Client: My target is a Tox-HNH-HHH domain-containing protein from Bacillaceae, possibly just one domain of it.

Target sequence: MRVYRDIDDTVLNKEYEIITRKGTFVTKIVADEKLVVDMPYIGKGKQSTNSEGWLRDNKYYFNELYKLHPEYFSDANIKNLNNGWAIVNDAVFRRHFPQYDIVGLKGKPLVHHHIGGGGQAMAIPQPLHPGSGGIHNIEKQIGIWGKNQENAERLQVFIK

Starting minibinder, 63 residues: RRPYEFFFYYDEDDGVYKFYRYFIDGDDDDEYELLETISADNPDPWERAERLAEEYEDEDDDQ

Structure prediction before any mutation:
């Protein structure tokens, strides 16, 4: 059982309107602990890191997710993984994550998103993860987004 | 050139395999390019997708 840190559970169980250049999507995408992978901390200003210093690496993320939950991956996605190709929000993935079973998100590549800019990452379909806006606006609204190097624990939504 | 990744999946609504590339620009107006639809009756649609990937990579390597 996980305990959300200083976040009201009703906030995490809501559907949100996610406004992007590709359209508006209504889904529960704030955080899903079933998708969480702990990304290693590398250091601010290092290659392939987000602004706080956590690793940015889709291949690392999806390889770790596969180790934890091979049942999320279709045969095609296993081949995508082995070829270094993008993982797809296909029917097998959507069976486990029905919040992504939406017109405009089906069949799209998945990317990894650092929840609140911290070290816990989760998969989301690319249309929900623009360079700015999208899920980032919702995270700011509900108080889990942060750029505070002193508060790494505050950037972790799911406590193990 | 613009960075891209391939992806390949079975589209259950259309009943075919689809092979795409996805351009990973810094702009959120990214483009998904459908490269091939492959019949569900194809005995090895993955091999078809891998051959296509090689063809597109060869074209880009000359730039």
């Amino acid at each position: 059982m996980r305990v959300y840190r200083d976040i009201d559970d009703t906030v995490l169980n809501k559907e949100y309107e996610i406004i992007t250049r590709k359209g508006t999507f209504v889904t529960k995408i704030v955080a899903d602990e079933k998708l969480v992978v702990d990304m290693p901390y590398i250091g601010k200003g290092k290659q392939s890191t987000n602004s706080e210093g956590w690793l940015r690496d889709n291949k690392y993320y999806f390889n770790e997710l596969y180790k934890l939950h091979p049942e999320y991956f279709s045969d095609a996605n296993i081949k995508n993984l082995n070829n270094g190709w993008a993982i797809v929000n296909d029917a097998v993935f959507r069976r486990h994550f029905p919040q992504y079973d939406i017109v405009g998100l089906k069949g799209k590549p998945l990317v990894h998103h650092h929840i609140g800019g911290g070290g816990q990452a989760m998969a989301i379909p690319q249309p929900l993860h623009p360079g700015s806006g999208g899920i980032h606006n919702i995270e700011k609204q509900i108080g889990i987004w942060g750029k505070n190097q002193e508060n790494a624990e505050r950037l972790q939504v799911f406590i193990k | 050139r613009r960075p891209y990744e391939f992806f390949f999946y079975y589209d259950e609504d259309d009943g075919v395999y689809k092979f795409y590339r996805y351009f990973i620009d810094g702009d959120d107006d990214d483009e998904y390019e459908l490269l091939e639809t492959i019949s569900a009756d194809n005995p090895d649609p993955w091999e078809r997708a891998e051959r296509l990937a090689e063809e597109y990579e060869d074209e880009d390597d000359d730039q």

Where does the binder sit?

Consultant: Its first strand runs along the target's W85, A86 and V88. Its helix lies by K79, N80 and N83, while its second strand and loops reach P109 and Q126. All structures here are computed, as is every verdict on binding; nothing is measured.

Client: I'll name binder residues first, then the target residues they touch. In the first strand, F6 packs against W85 and pairs backbones with A86, while F7 contacts A86, V88 and P109. How would a variant with F6→Y and F7→L fare?

Consultant: Likely far worse than the start, with no reliable pose. The added hydroxyl or the lost ring may disrupt a snug hydrophobic fit.

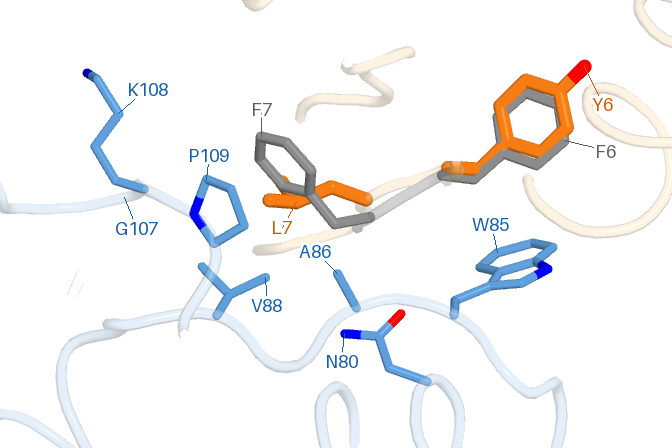
F6→Y and F7→L on the earlier pose near W85, A86, V88 and P109, with old side chains gray, new ones orange and target residues blue. Here and below, any dashes link polar atoms that lie close in one sampled model; the discussion ignores those that don't recur across predictions.

Client: Loop residue D27 has no steady partner, and helix residue E50 hydrogen-bonds to N83. Do D27→S and E50→M favour complex formation?

Consultant: They are predicted to disfavour it strongly, and the binder finds no dependable placement. Methionine cannot replace that hydrogen bond, a plausible cause.

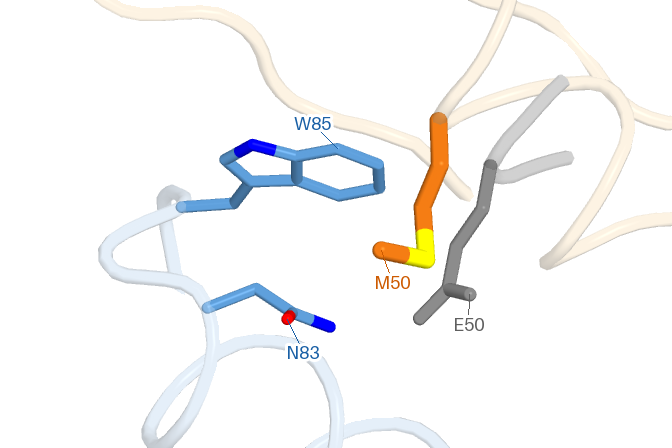
E50→M beside target N83 and W85.

Client: Loop residue E12 touches A91 and forms a salt bridge with R94; second-strand Y22 rests against P109 and Q126. How does E12→Q with Y22→N compare?

Consultant: It is expected to fare far worse, with no clear binding mode. A charge pair and an aromatic surface disappear together, so either could be responsible.

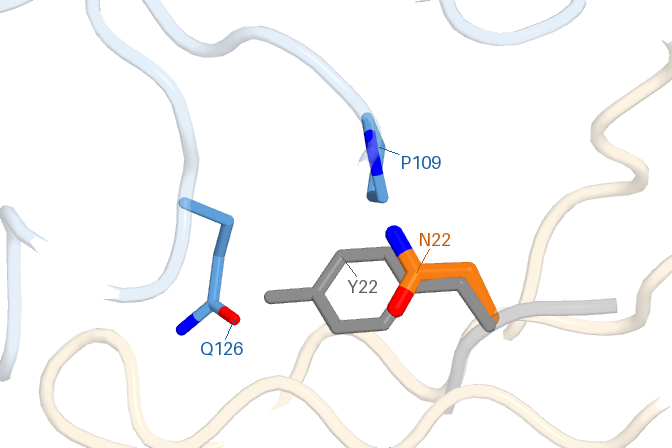
Y22→N on the earlier pose, near target P109 and Q126.

Client: Helix residue W46 covers K79, N80, N83 and W85. What does W46→M do to recognition, together with Y22→W at the P109 and Q126 contact?

Consultant: Predicted recognition suffers badly. The binder shifts: W22 meets target N58 and H112, M46 keeps only W85, and F6 loses its pairing with A86. Resizing both side chains may unseat the strand.

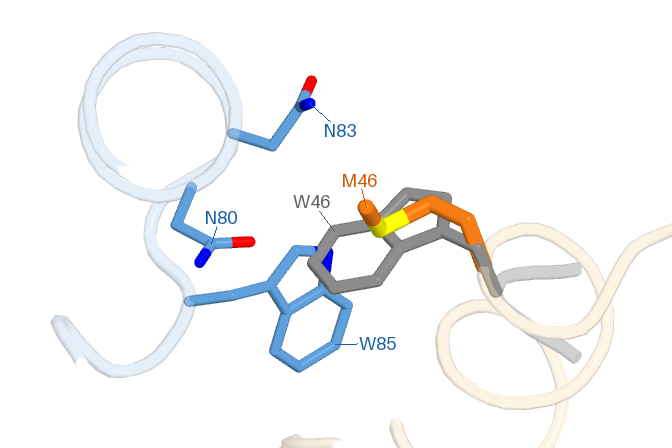
W46→M near target N80, N83 and W85, with the old binder laid onto the new pose.

Client: Does W46→M, at that same patch, improve binding when paired with E50→Q at the N83 hydrogen bond?

Consultant: Yes, predicted binding goes up, making this the best design so far. M46 settles against A76 and K79, Q50 still bonds to N83, and binder E5 gains a hydrogen bond to A86's backbone. Flexible methionine may suit the target helix while glutamine keeps the polar link without a charge, but their contributions can't be separated.

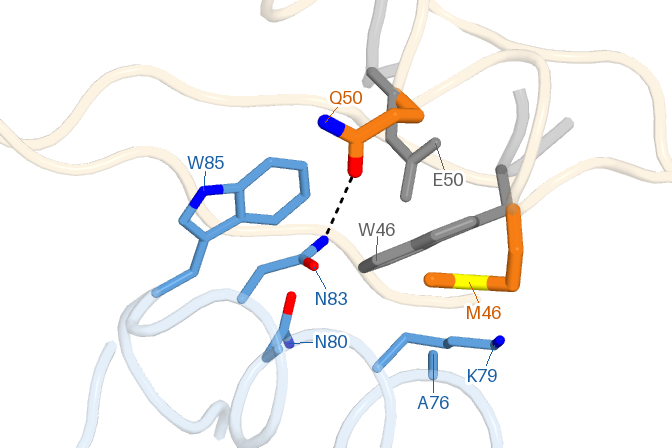
W46→M and E50→Q beside target A76, K79, N80, N83 and W85.

Client: Now first-strand F8 touches A76 and bonds through its backbone to N80, M46 contacts A76 and K79, and helix residue D62 has no steady partner. How would F8→L, M46→F and D62→N fare?

Consultant: Likely on par with the best design so far, which stays. L8 keeps the backbone bond, and F46 spreads across K79, N80, N83 and W85. That packing may offset the loss of F8's contact with A76 and E5's bond to A86.

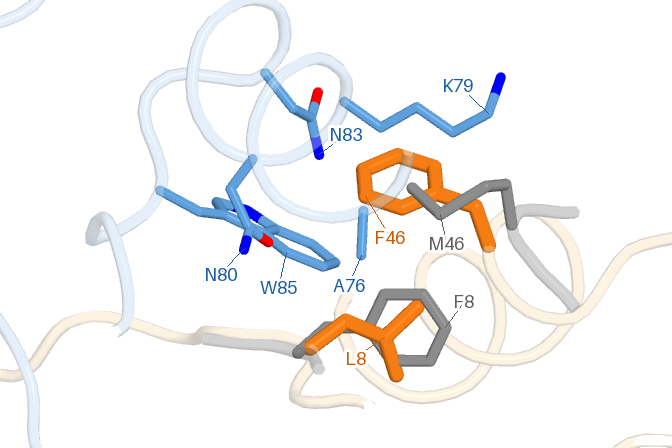
F8→L and M46→F near target A76, K79, N80, N83 and W85.

Client: First-strand Y9 lies against V88, D90 and G107. In the loops, E12 pairs with R94 and D28 with R21. Is the complex favoured by Y9→I, E12→Y and D28→E?

Consultant: Strongly disfavoured, by prediction, and no trustworthy pose emerges. Position 28 keeps its charge, so I suspect the lost Y9 ring or E12 salt bridge.

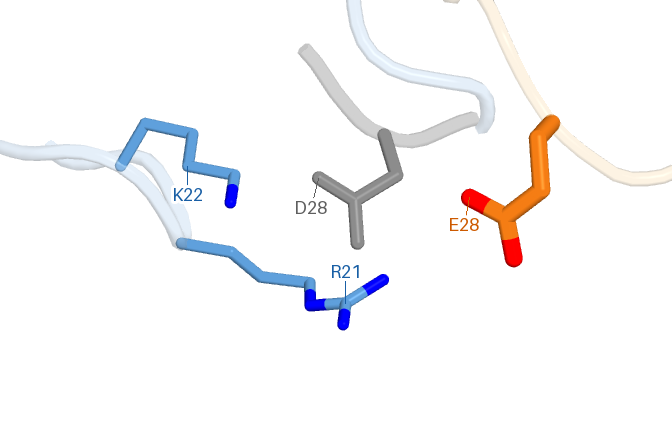
D28→E on the earlier pose, near target R21 and K22.

Client: How does a variant fare with D28→V at the R21 salt bridge and M46→Y at the A76 and K79 contact?

Consultant: It fares worse in the predictions and sits differently. V28 has no lasting contact, while Y46 packs against K79, N80 and W85 and hydrogen-bonds to N80. Those contacts may come at the cost of the previous fit.

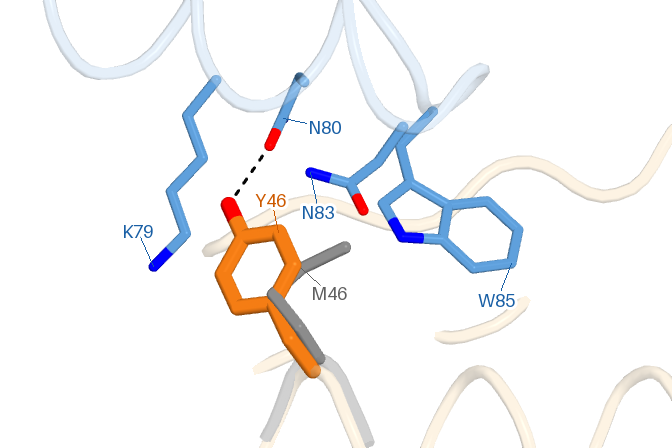
M46→Y near target K79, N80, N83 and W85, with the old binder laid onto the new pose.

Client: Y22 currently touches A86 and P109, D28 pairs with R21, and loop residue D30 grazes target K22. How do Y22→W, D28→G and D30→H affect recognition?

Consultant: Modelled recognition improves, and all three are carried forward. W22 spans A86, P109 and Q126, H30 packs and hydrogen-bonds with Q126, and E12 gains a salt bridge to K106. G28 gives up R21, so that pairing seems dispensable. The larger ring may fill this patch better, although the same substitution accompanied a shifted pose earlier, so context matters.

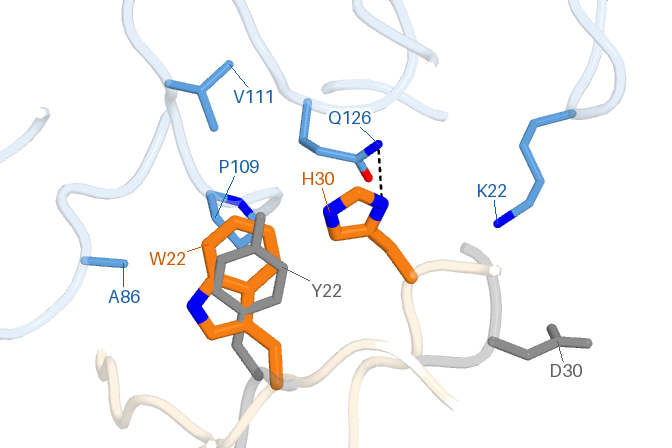
Y22→W and D30→H near target K22, A86, P109 and Q126.

Client: First-strand E5 contacts W85 and bonds to A86's backbone. Loop residue Y32 touches K108 and P109 and bonds to Q126. Do E5→T and Y32→P strengthen binding?

Consultant: Yes, computed binding rises, giving a new best design so far. T5 only brushes G84, W85 and A86, P32 keeps P109, and H30 lets go of Q126, though binder E31 gains a salt bridge to K108. The contacts hardly explain the gain; threonine may favour the strand and proline stiffen the loop.

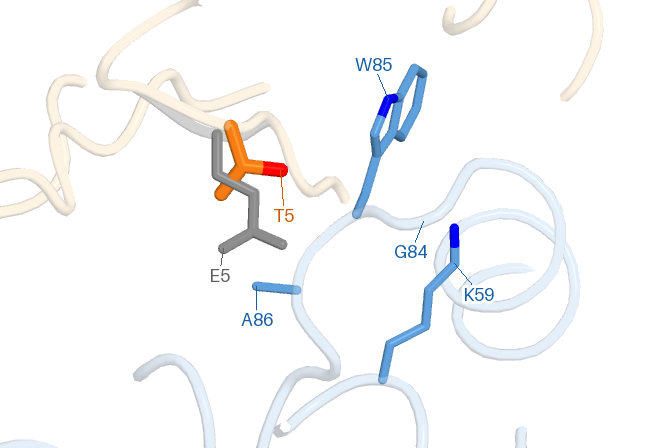
E5→T beside target G84, W85 and A86.

Client: W22 covers A86, P109 and Q126, and H30 just skims target K22. How would W22→Y with H30→W do?

Consultant: Likely worse. Y22 retains only P109, and W30 still only skims K22. The smaller ring's reduced coverage is the probable cost.

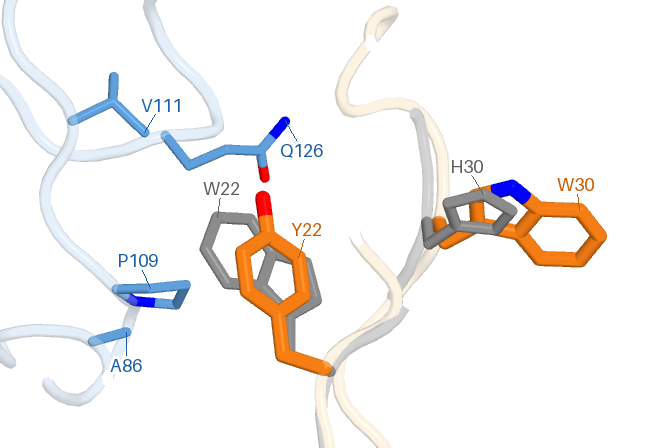
W22→Y and H30→W, with target A86, P109, V111 and Q126.

Client: F6 holds W85 and A86, E12 pairs with R94, and loop residue D29 meets R21 through packing, a backbone bond and a salt bridge. Do F6→G, E12→R and D29→N favour the complex?

Consultant: They are expected to disfavour it heavily, leaving the pose uncertain. Glycine removes a ring and may loosen the strand, arginine could repel R94, and asparagine cannot form a salt bridge.

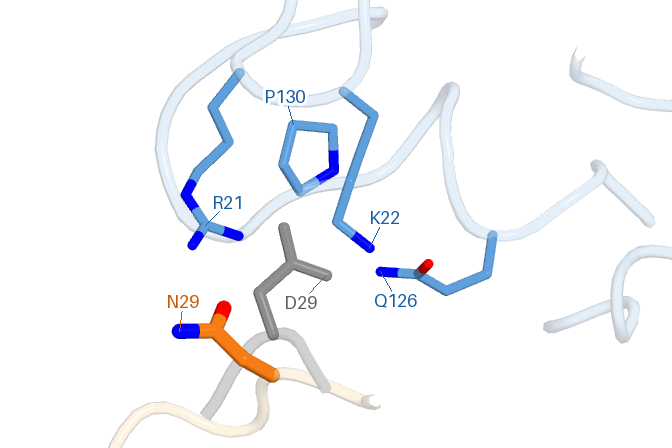
D29→N on the earlier pose, near target R21 and K22.

Client: F8 now contacts A76, K79, N80 and W85, and second-strand F19 touches W85. How does F8→L with F19→L compare?

Consultant: About equally in the predictions, so neither is kept. L8 retains just its backbone bond to N80, L19 still meets W85, and M46 moves toward N80 and W85. Leucine seems to suffice, perhaps because that neighbour adjusts.

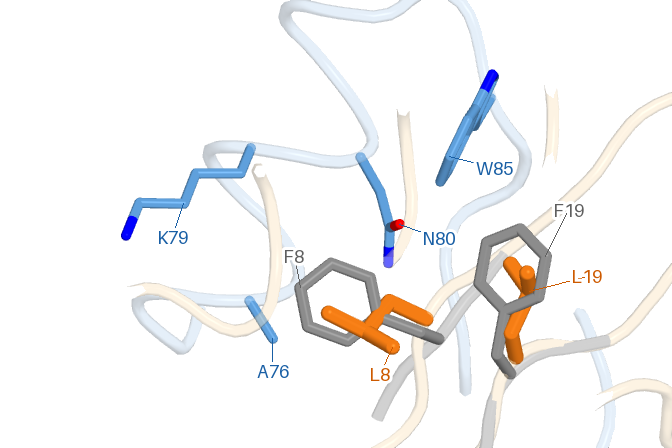
F8→L and F19→L near target A76, K79, N80 and W85.

Client: F6 sits on W85 and A86, loop residue E31 pairs with target K22 and K108, and Q50 bonds to K79 and N83. What happens to recognition with F6→L, E31→Q and Q50→P?

Consultant: It is predicted to suffer greatly. L6 preserves both contacts, but Q31 scarcely reaches the lysines and P50 loses its partners. The missing polar links may explain it, and proline can also distort a helix.

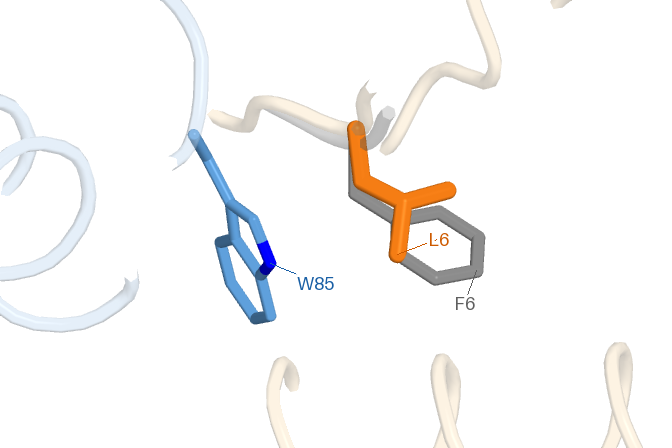
F6→L beside target W85.

Client: E12 pairs with R94, and M46 rests against D75, A76 and K79. Do E12→A and M46→R improve binding?

Consultant: No, predicted binding drops sharply. A12 has no steady partner. R46 bonds to N80 and A76's backbone, but F8 loses its own bond to N80 and its packing on A76 and K79. Arginine may displace F8, compounding the lost salt bridge.

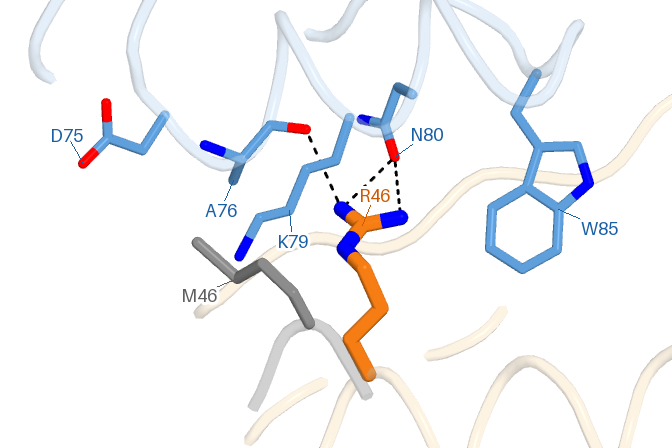
M46→R near target D75, A76, K79 and N80.

Client: How would the binder fare with F6→I at the W85 and A86 contact, plus M46→D against D75, A76 and K79?

Consultant: Likely far worse. I6 keeps its contacts, but D46 touches only K79, while F19 loses W85 and W22 loses A86. A short carboxylate probably replaces methionine's packing poorly, especially near target D75, though isoleucine may contribute.

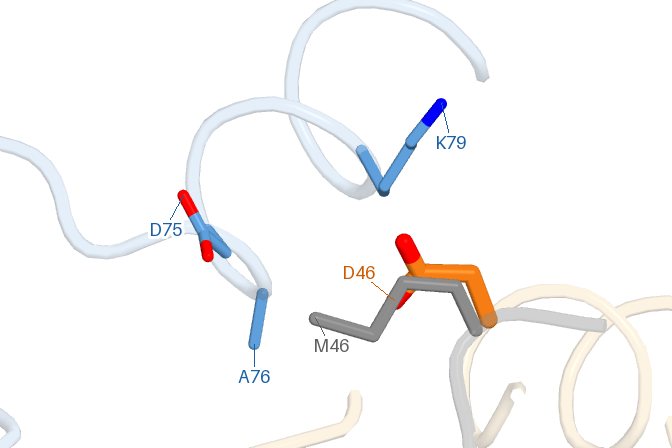
M46→D beside target D75, A76 and K79.

Client: T5 brushes G84, W85 and A86; W22 covers A86, P109 and Q126; Q50 bonds to K79 and N83. Is the complex favoured by T5→D, W22→M and Q50→R?

Consultant: The prediction goes strongly against it. D5 remains marginal, M22 keeps only P109, and R50 merely grazes W85. Reduced packing and lost hydrogen bonds probably add up.

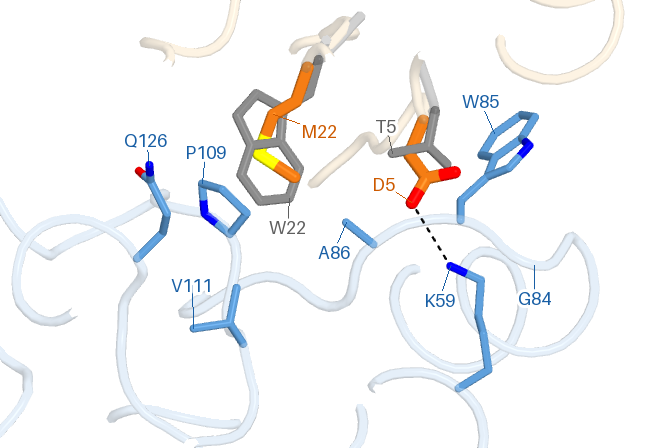
T5→D and W22→M near target G84, W85, A86, P109 and Q126.

Client: Which design is best overall?

Consultant: The one carrying E5→T, Y22→W, D28→G, D30→H, Y32→P, W46→M and E50→Q. It is predicted to bind far better than the start, with a confidently modelled interface.

Final sequence: RRPYTFFFYYDEDDGVYKFYRWFIDGDGDHEPELLETISADNPDPMERAQRLAEEYEDEDDDQ

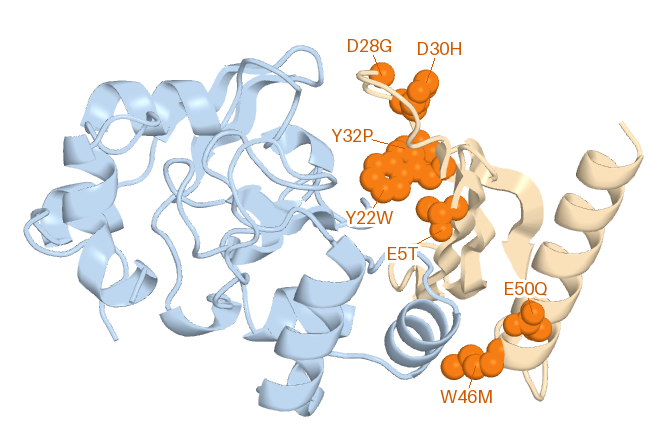
The final complex, target pale blue and binder pale orange, with side chains that differ from the start as orange spheres.

Client: What does this target want from a binder?

Consultant: The predictions favour a strand paired with target A86, with binder F6, F7 and Y9 covering W85, V88 and P109. Binder positions 8 and 19 tolerate leucine. Tryptophan at 22 suits the A86, P109 and Q126 patch in this setting. On the helix, they favour methionine at 46, with phenylalanine tolerated, and glutamine at 50 to bond with K79 and N83. Around the rim, the binder's acidic E12, D13, D29 and E31 meet the target's R94, K106, R21 and lysines K22 and K108, respectively.

They argue against replacing F6 or E12, shrinking residue 22, putting a charge at 46, or losing the hydrogen bond from 50. Substitutions always come in combination here, so each preference is an inference.